Designing a minibinder for a winged helix-turn-helix domain

The target is a winged helix-turn-helix DNA-binding protein from Streptosporangiaceae, possibly just one domain of it.

Target sequence: MTSDGDHPGRHSWTFLSNHAHVLACLDRDPDATMREVAAQVGITLRGVQAIVADLAREGYVHVERQGRRNHYTVLRDRPLRHPLERHASVGGLLGALRPEQAAHRADVG

Starting binder: SSAEVEELAARILRLLMEAGAIKSPEEFEDIVEIFSELMRLYRRRERARSRREAEEIEEEIDDAYEGVVFYPSPEQLDELFSLLEEYERAAAQ

Computed backbone of the complex, before any changes:
Amino acid sequence: MTSDGDHPGRHSWTFLSNHAHVLACLDRDPDATMREVAAQVGITLRGVQAIVADLAREGYVHVERQGRRNHYTVLRDRPLRHPLERHASVGGLLGALRPEQAAHRADVG
Amino acid sequence: SSAEVEELAARILRLLMEAGAIKSPEEFEDIVEIFSELMRLYRRRERARSRREAEEIEEEIDDAYEGVVFYPSPEQLDELFSLLEEYERAAAQ
């Protein structure tokens, strides 16, 4: 990695795993296709499929099949997995990743 | 025969449940339709006469997998396709 940050497509690392990125996509759009998620995360379709299977198996996402498509529900109350993170919830993580919409979010209580 | 169709359906259902591709027997018809479509798409891909045609079929395969979260292993998929061929032939009689 050079010090030239003008190459965003050549990032050597990110702060969050692609599991977190997929969670964020599905939380934002529960009806997203895996192809749409792959485009947003910047990984292959097969990569998204494997991540969704992990998340569903581990109880982080509930998948309801609606014909040939899926509806996703992110289980926001679940704790994060790593010992450094497990006092935080999925909802806490995803909240930190969303653009601020203070008026709308302030009324949730 | 009717007994053959029922036996093949039961074997297909068990395989789909073992692979995790199906949550309950109620999904059987929908999931079987998906995998039957996949079987035909894989055959078409093997017969593709150009790179462009193969890529178009690959996109159709990707789209057909949209509603499948847990994939059969390669060995399970081979067995599933073999059973589906027999099932479709028996059901057509």
């Amino acid at each position: 990695m050079t010090s030239d940050g003008d190459h965003p497509g050549r990032h050597s690392w990110t702060f969050l795993s692609n599991h977190a990125h997929v969670l964020a996509c599905l939380d934002r759009d529960p009806d997203a296709t895996m192809r749409e998620v792959a485009a947003q995360v910047g990984i292959t379709l097969r990569g998204v499929q494997a991540i969704v299977a992990d998340l569903a198996r581990e109880g982080y996402v509930h998948v309801e099949r609606q014909g040939r498509r899926n509806h996703y529900t992110v289980l926001r109350d679940r704790p994060l997995r790593h010992p450094l993170e497990r006092h935080a919830s999925v909802g806490g993580l995803l909240g930190a990743l969303r653009p601020e919409q203070a008026a709308h979010r302030a009324d949730v209580g | 025969s009717s007994a053959e169709v029922e036996e093949l359906a039961a074997r297909i259902l068990r395989l789909l449940m073992e692979a995790g591709a199906i949550k309950s027997p109620e999904e059987f018809e929908d999931i079987v339709e998906i995998f039957s479509e996949l079987m035909r798409l894989y055959r078409r891909r093997e017969r593709a006469r150009s790179r462009r045609e193969a890529e178009e079929i690959e996109e159709e395969i990707d789209d057909a997998y949209e509603g499948v979260v847990f994939y059969p292993s390669p060995e399970q998929l081979d067995e599933l396709f073999s059973l589906l061929e027999e099932y479709e032939r028996a059901a057509a009689q």

No experiment stands behind these structures or binding outcomes; all are predictions.

1. Does E27F+V68A hurt or help binding? It is predicted to hurt badly. The binder's E27 forms a salt bridge with the target's R65, which phenylalanine cannot do, while V68 only grazes the target's M34. The variant cannot be placed reliably, and neither replacement can be singled out.

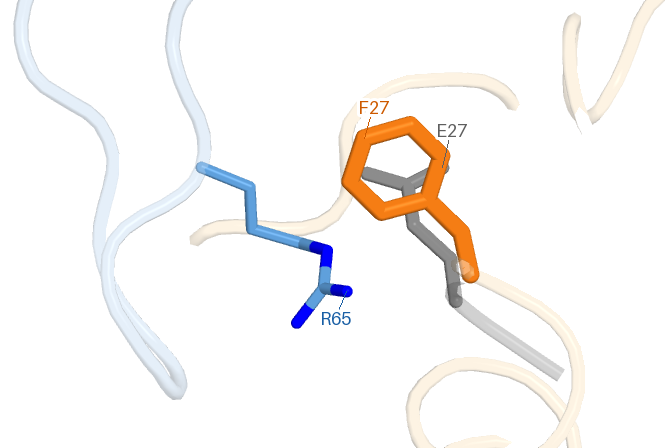
E27F overlaid on the earlier pose near the target's R65, with the old side chain gray, the new one orange and target residues blue. The close-ups each come from a single predicted structure, whose polar contacts are dashed; the discussion ignores those that don't recur across predictions.

2. How does E66Q fare against the best design so far, still the starting binder? It is predicted to fare worse. The binder's E66, in helix 3, rests against the target's T33 and hydrogen-bonds to M34's backbone, near the start of a helix. Such sites welcome negative charge, which may explain why the similarly sized but neutral glutamine leaves the pose uncertain.

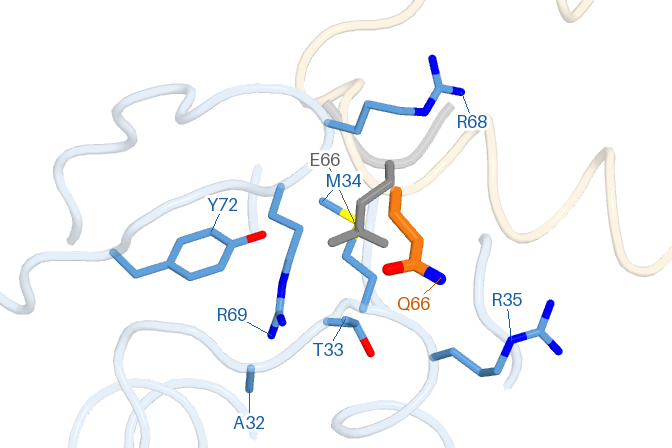
E66Q among the target's T33, M34, R35 and nearby residues.

3. Does I34E+D63H make the association less stable? Yes, the modelled association becomes far less stable. The binder's I34 lies against the target's R68, and its D63 pairs with the target's R35. Losing the nonpolar contact, the salt bridge or both could be responsible; no dependable pose emerges.

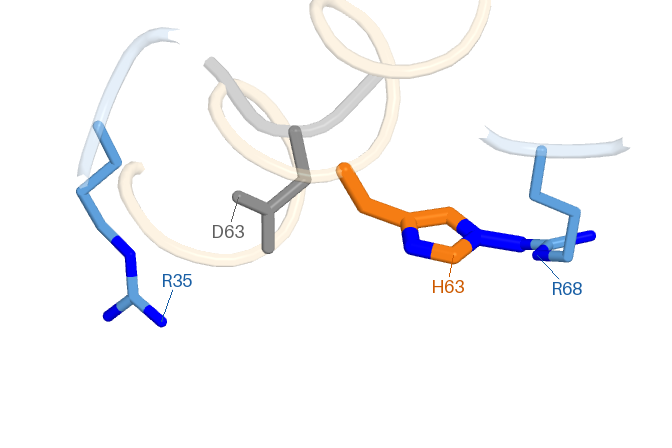
D63H beside the target's R35 and R68.

4. Would the binder bind better or worse after Y65H? Much better, by prediction. In helix 3, tyrosine only brushes the target's Q49, whereas histidine settles against both R46 and Q49. The binder's E59 also gains a salt bridge with the target's R35, and its E66 reaches R35's backbone and L45. The smaller ring probably lets the helix seat more snugly. Y65H is carried forward.

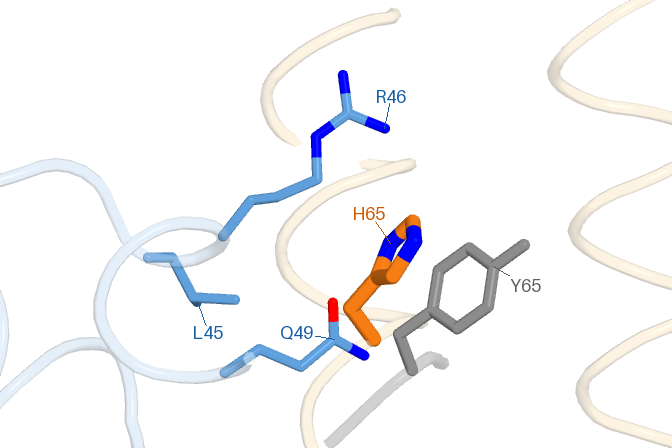
Y65H beside the target's L45, R46 and Q49.

5. Does A21I+V68I hurt or help? It is predicted to help, and both loop replacements are kept. The binder's I21 just reaches the target's R65, where alanine had no steady contact, and I68 retains valine's backbone hydrogen bond to the target's Q49. The binder's H65 now hydrogen-bonds to Q49 too, and its G67 to the target's R68. Other contacts disappear, so the source of the gain is unclear.

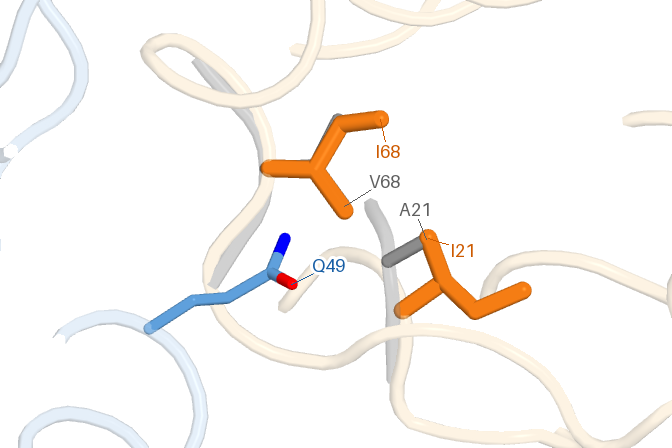
V68I and A21I, with the target's Q49.

6. How does I61W+V69F compare with the best design so far? Its predicted binding is far worse, with no trustworthy pose. The binder's I61 only skims the target's R46, but V69, in the loop after helix 3, nestles against the target's V52 and A53. Either bulky ring may crowd the interface.

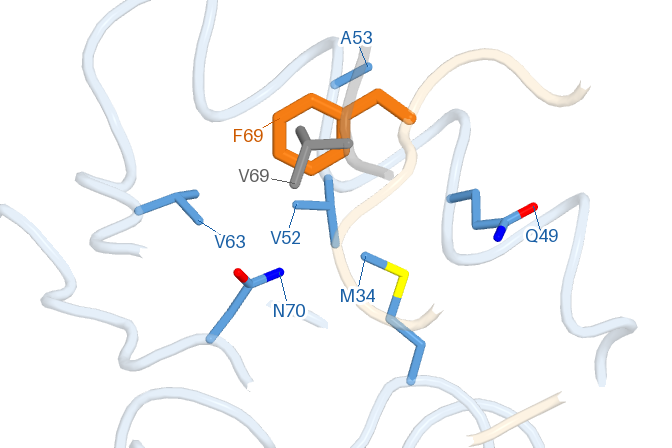
V69F among the target's V52, A53, V63 and nearby residues.

7. Does E27K+D62E destabilize the association? Yes, greatly, in the prediction. Lysine reverses the charge facing the target's R65 and loses that salt bridge. In helix 3, the binder's D62 pairs with the target's R46, but the longer glutamate merely grazes R35. Either lost pairing could contribute.

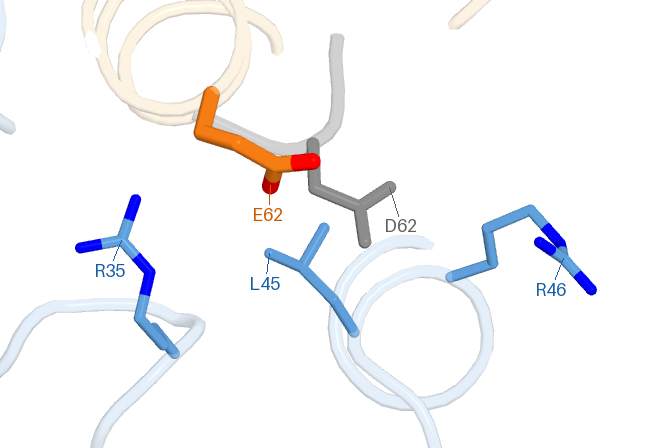
D62E near the target's R35, L45 and R46.

8. Would binding be better or worse after E27F+D30V? Worse, the prediction suggests. In helix 2, F27 still leans on the target's R65 but cannot form glutamate's salt bridge. V30 makes fainter contact than aspartate with the target's R65 and G67. The binder's H65 also loses its hydrogen bond to the target's Q49, so several causes are possible.

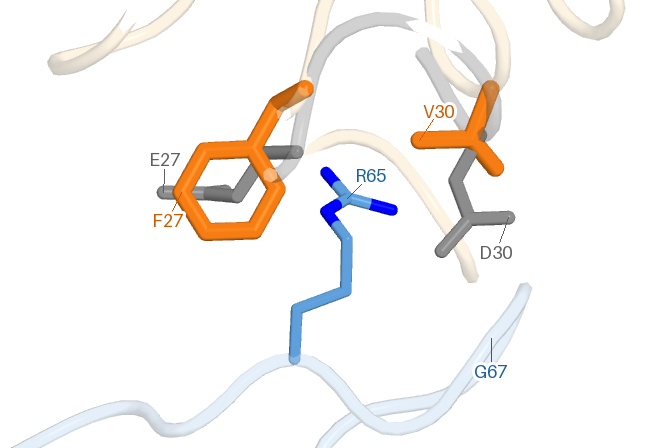
D30V and E27F beside the target's R65 and G67.

9. Does E66A+Y71L hurt or help? It hurts predicted binding severely. Alanine still touches the target's M34 and L45, but cannot make glutamate's hydrogen bonds to the M34 and R35 backbone. The binder's L71 meets the target's Q49 more fully than tyrosine does. Given step 2, losing E66 is the likelier cause.

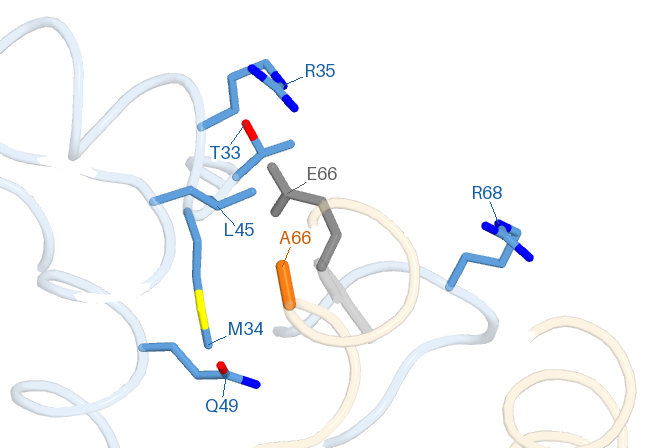
E66A among the target's T33, M34, R35, L45 and nearby residues.

10. How does D30I+D62N fare against the best design so far? It is predicted to fare better, and both replacements stay. I30 lightly touches the target's R65, G67 and R68, replacing aspartate's firmer contact with R65 and G67. N62 trades a salt bridge with the target's R46 for contact with L45, and the binder's Y71 settles against the target's Q49. These contacts do not clearly explain the gain, but they suggest that neither aspartate is essential.

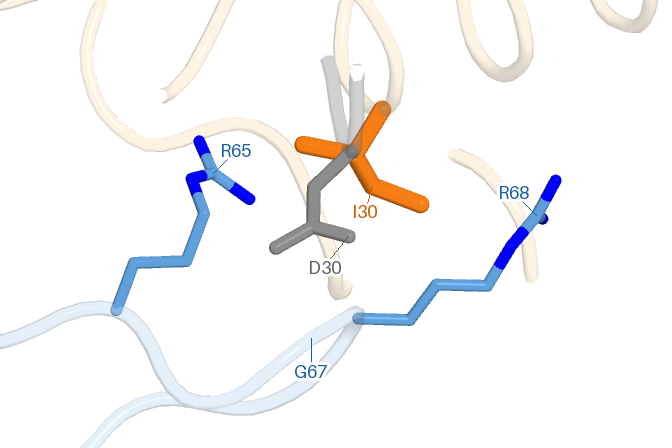
D30I beside the target's R65, G67 and R68.

11. Does E33S+F70Q make the association less stable? Yes, its computed stability falls. In helix 2, S33 hydrogen-bonds to the target's R68, which glutamate only brushes. However, the binder's F70 covers the target's A53, A56 and R57, while glutamine just skims A53 and R57. Losing that broad nonpolar contact probably outweighs the new bond.

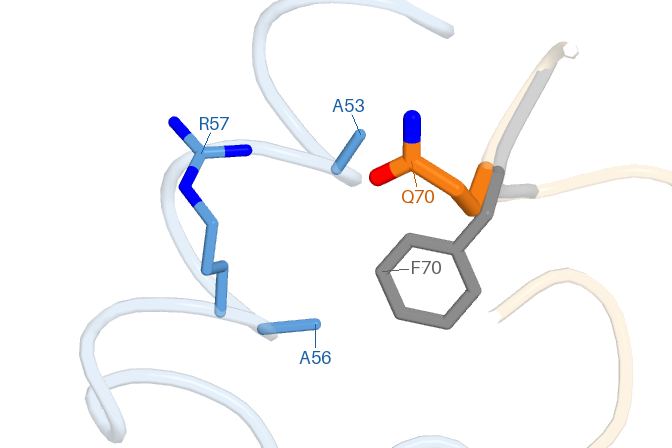
F70Q facing the target's A53, A56 and R57.

12. Would the binder bind better or worse after V69S? Far worse, by prediction, and its placement becomes uncertain. Valine fills a nonpolar spot against the target's V52 and A53; serine is smaller and polar. Together with step 6, this suggests a preference for a compact hydrophobic side chain.

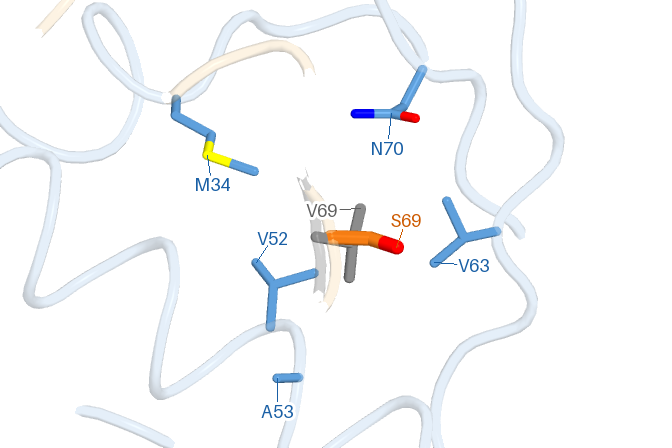
V69S overlaid on the earlier pose, near the target's V52, A53 and V63.

13. Does E37R+E66K hurt or help? It is predicted to hurt greatly, leaving no reliable pose. The binder's E37 pairs with the target's R68, and its E66 accepts hydrogen bonds from the target's M34 and R35 backbone. Positive side chains can do neither job, and nearby target arginines probably repel them.

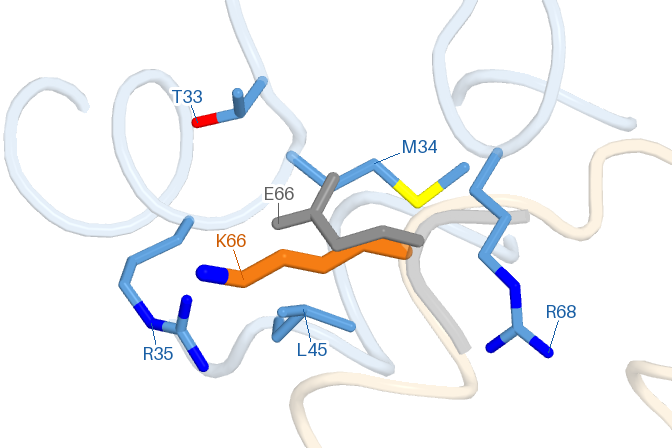
E66K overlaid on the earlier pose, near the target's T33, M34, R35, L45 and R68.

14. How does I30Y+E59M compare with the best design so far? It fares far worse in the prediction. Y30 engages more than isoleucine, lying against the target's R65 and hydrogen-bonding to the target's G67 backbone. Methionine, though, gives up E59's salt bridge with the target's R35, and the binder's H65 loses its bond to Q49. New contacts in one place need not offset losses elsewhere.

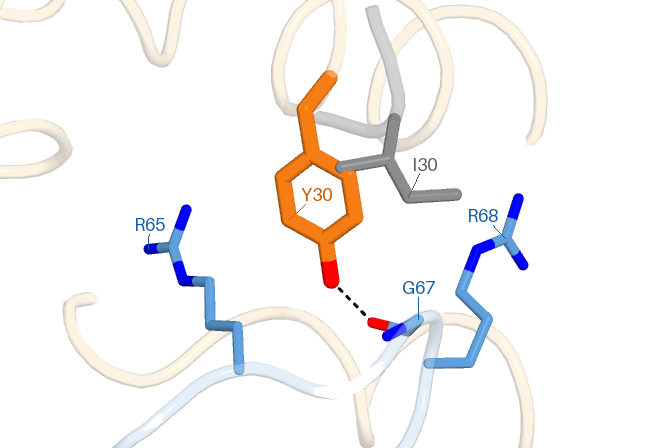
I30Y beside the target's R65, G67 and R68.

15. Does I31Q+D63E destabilize the association? Yes, the predicted loss is large. Glutamine loosens the contact that the binder's I31 makes with the target's R65. E63 keeps aspartate's charge but pairs with the target's R69 instead of R35, and the binder's H65 again loses its bond to Q49. Side-chain length may matter as well as charge.

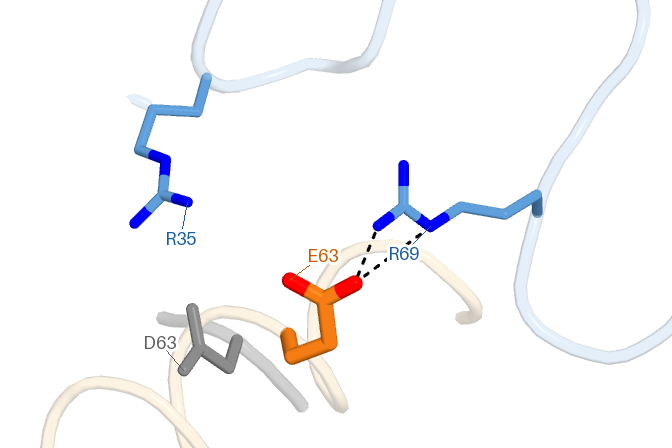
D63E with the target's R35 and R69.

16. Would binding be better or worse after N62W+E66I? Much worse, as modelled. Tryptophan extends asparagine's contact with the target's L45 to R46, but isoleucine loses E66's hydrogen bonds and only grazes the target. The binder's H65 also loses its contact with R46 and its bond to Q49. Added nonpolar bulk seems a poor substitute for these interactions.

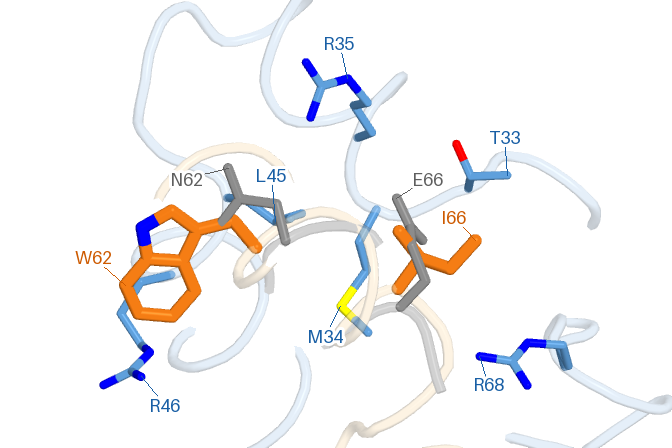
E66I and N62W near the target's T33, M34, R35, L45, R46 and R68.

17. Does E27A+E66D hurt or help? It is predicted to hurt badly. Alanine abandons the salt bridge with the target's R65. D66 keeps the hydrogen bond to the target's M34 backbone and pairs with R69, but misses R35's backbone. Aspartate may be too short, although this step cannot separate its effect from that of E27A.

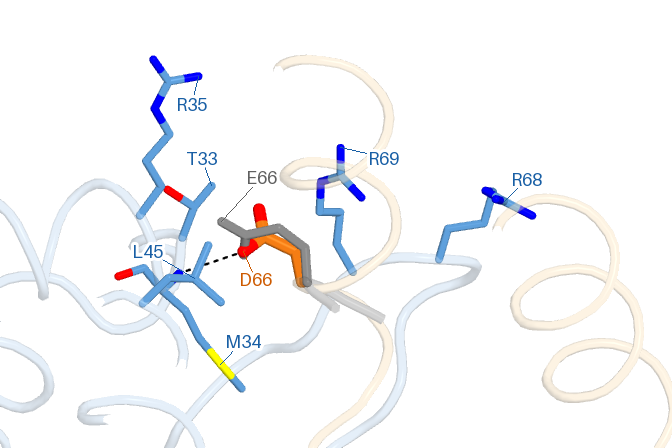
E66D among the target's T33, M34, R35, R69 and nearby residues.

The best design overall comes from step 10 and carries A21I+D30I+D62N+Y65H+V68I. It has a confidently modelled interface and is predicted to bind far better than the starting binder.

Final binder: SSAEVEELAARILRLLMEAGIIKSPEEFEIIVEIFSELMRLYRRRERARSRREAEEIEEEINDAHEGIVFYPSPEQLDELFSLLEEYERAAAQ

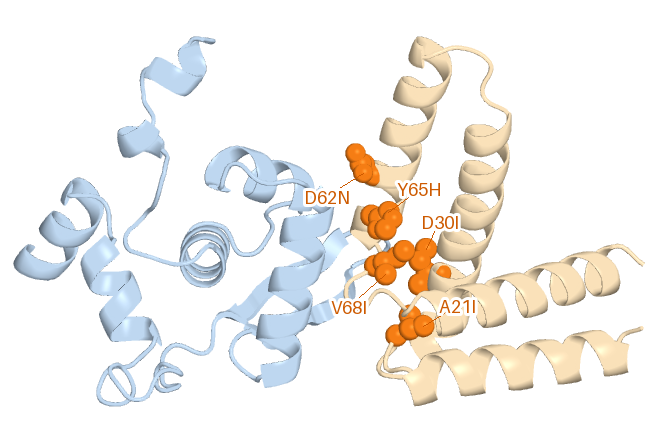
The final complex, with the target pale blue, the binder pale orange and side chains that differ from the start as orange spheres.

What does this target want? The predictions favor glutamate at binder position 66, accepting hydrogen bonds from the target's M34 and R35 backbone; histidine at 65, against the target's R46 and Q49; and valine at 69, against the target's V52 and A53. Single replacements support each of these choices.

Paired replacements give less certain guidance. They favor the binder's F70 over the target's A53, A56 and R57, and its I31 and I34 against the target's R65 and R68. They also favor acids facing target arginines: E27 with R65, E37 with R68, and E59 and D63 with R35. Binder positions 30 and 62 can do without a charge.

The predictions argue against reversing those charges, neutralizing E66, making the nonpolar contacts polar or enlarging V69 to a ring. Even replacements that preserve charge deserve caution, since a change in length can break or redirect a salt bridge.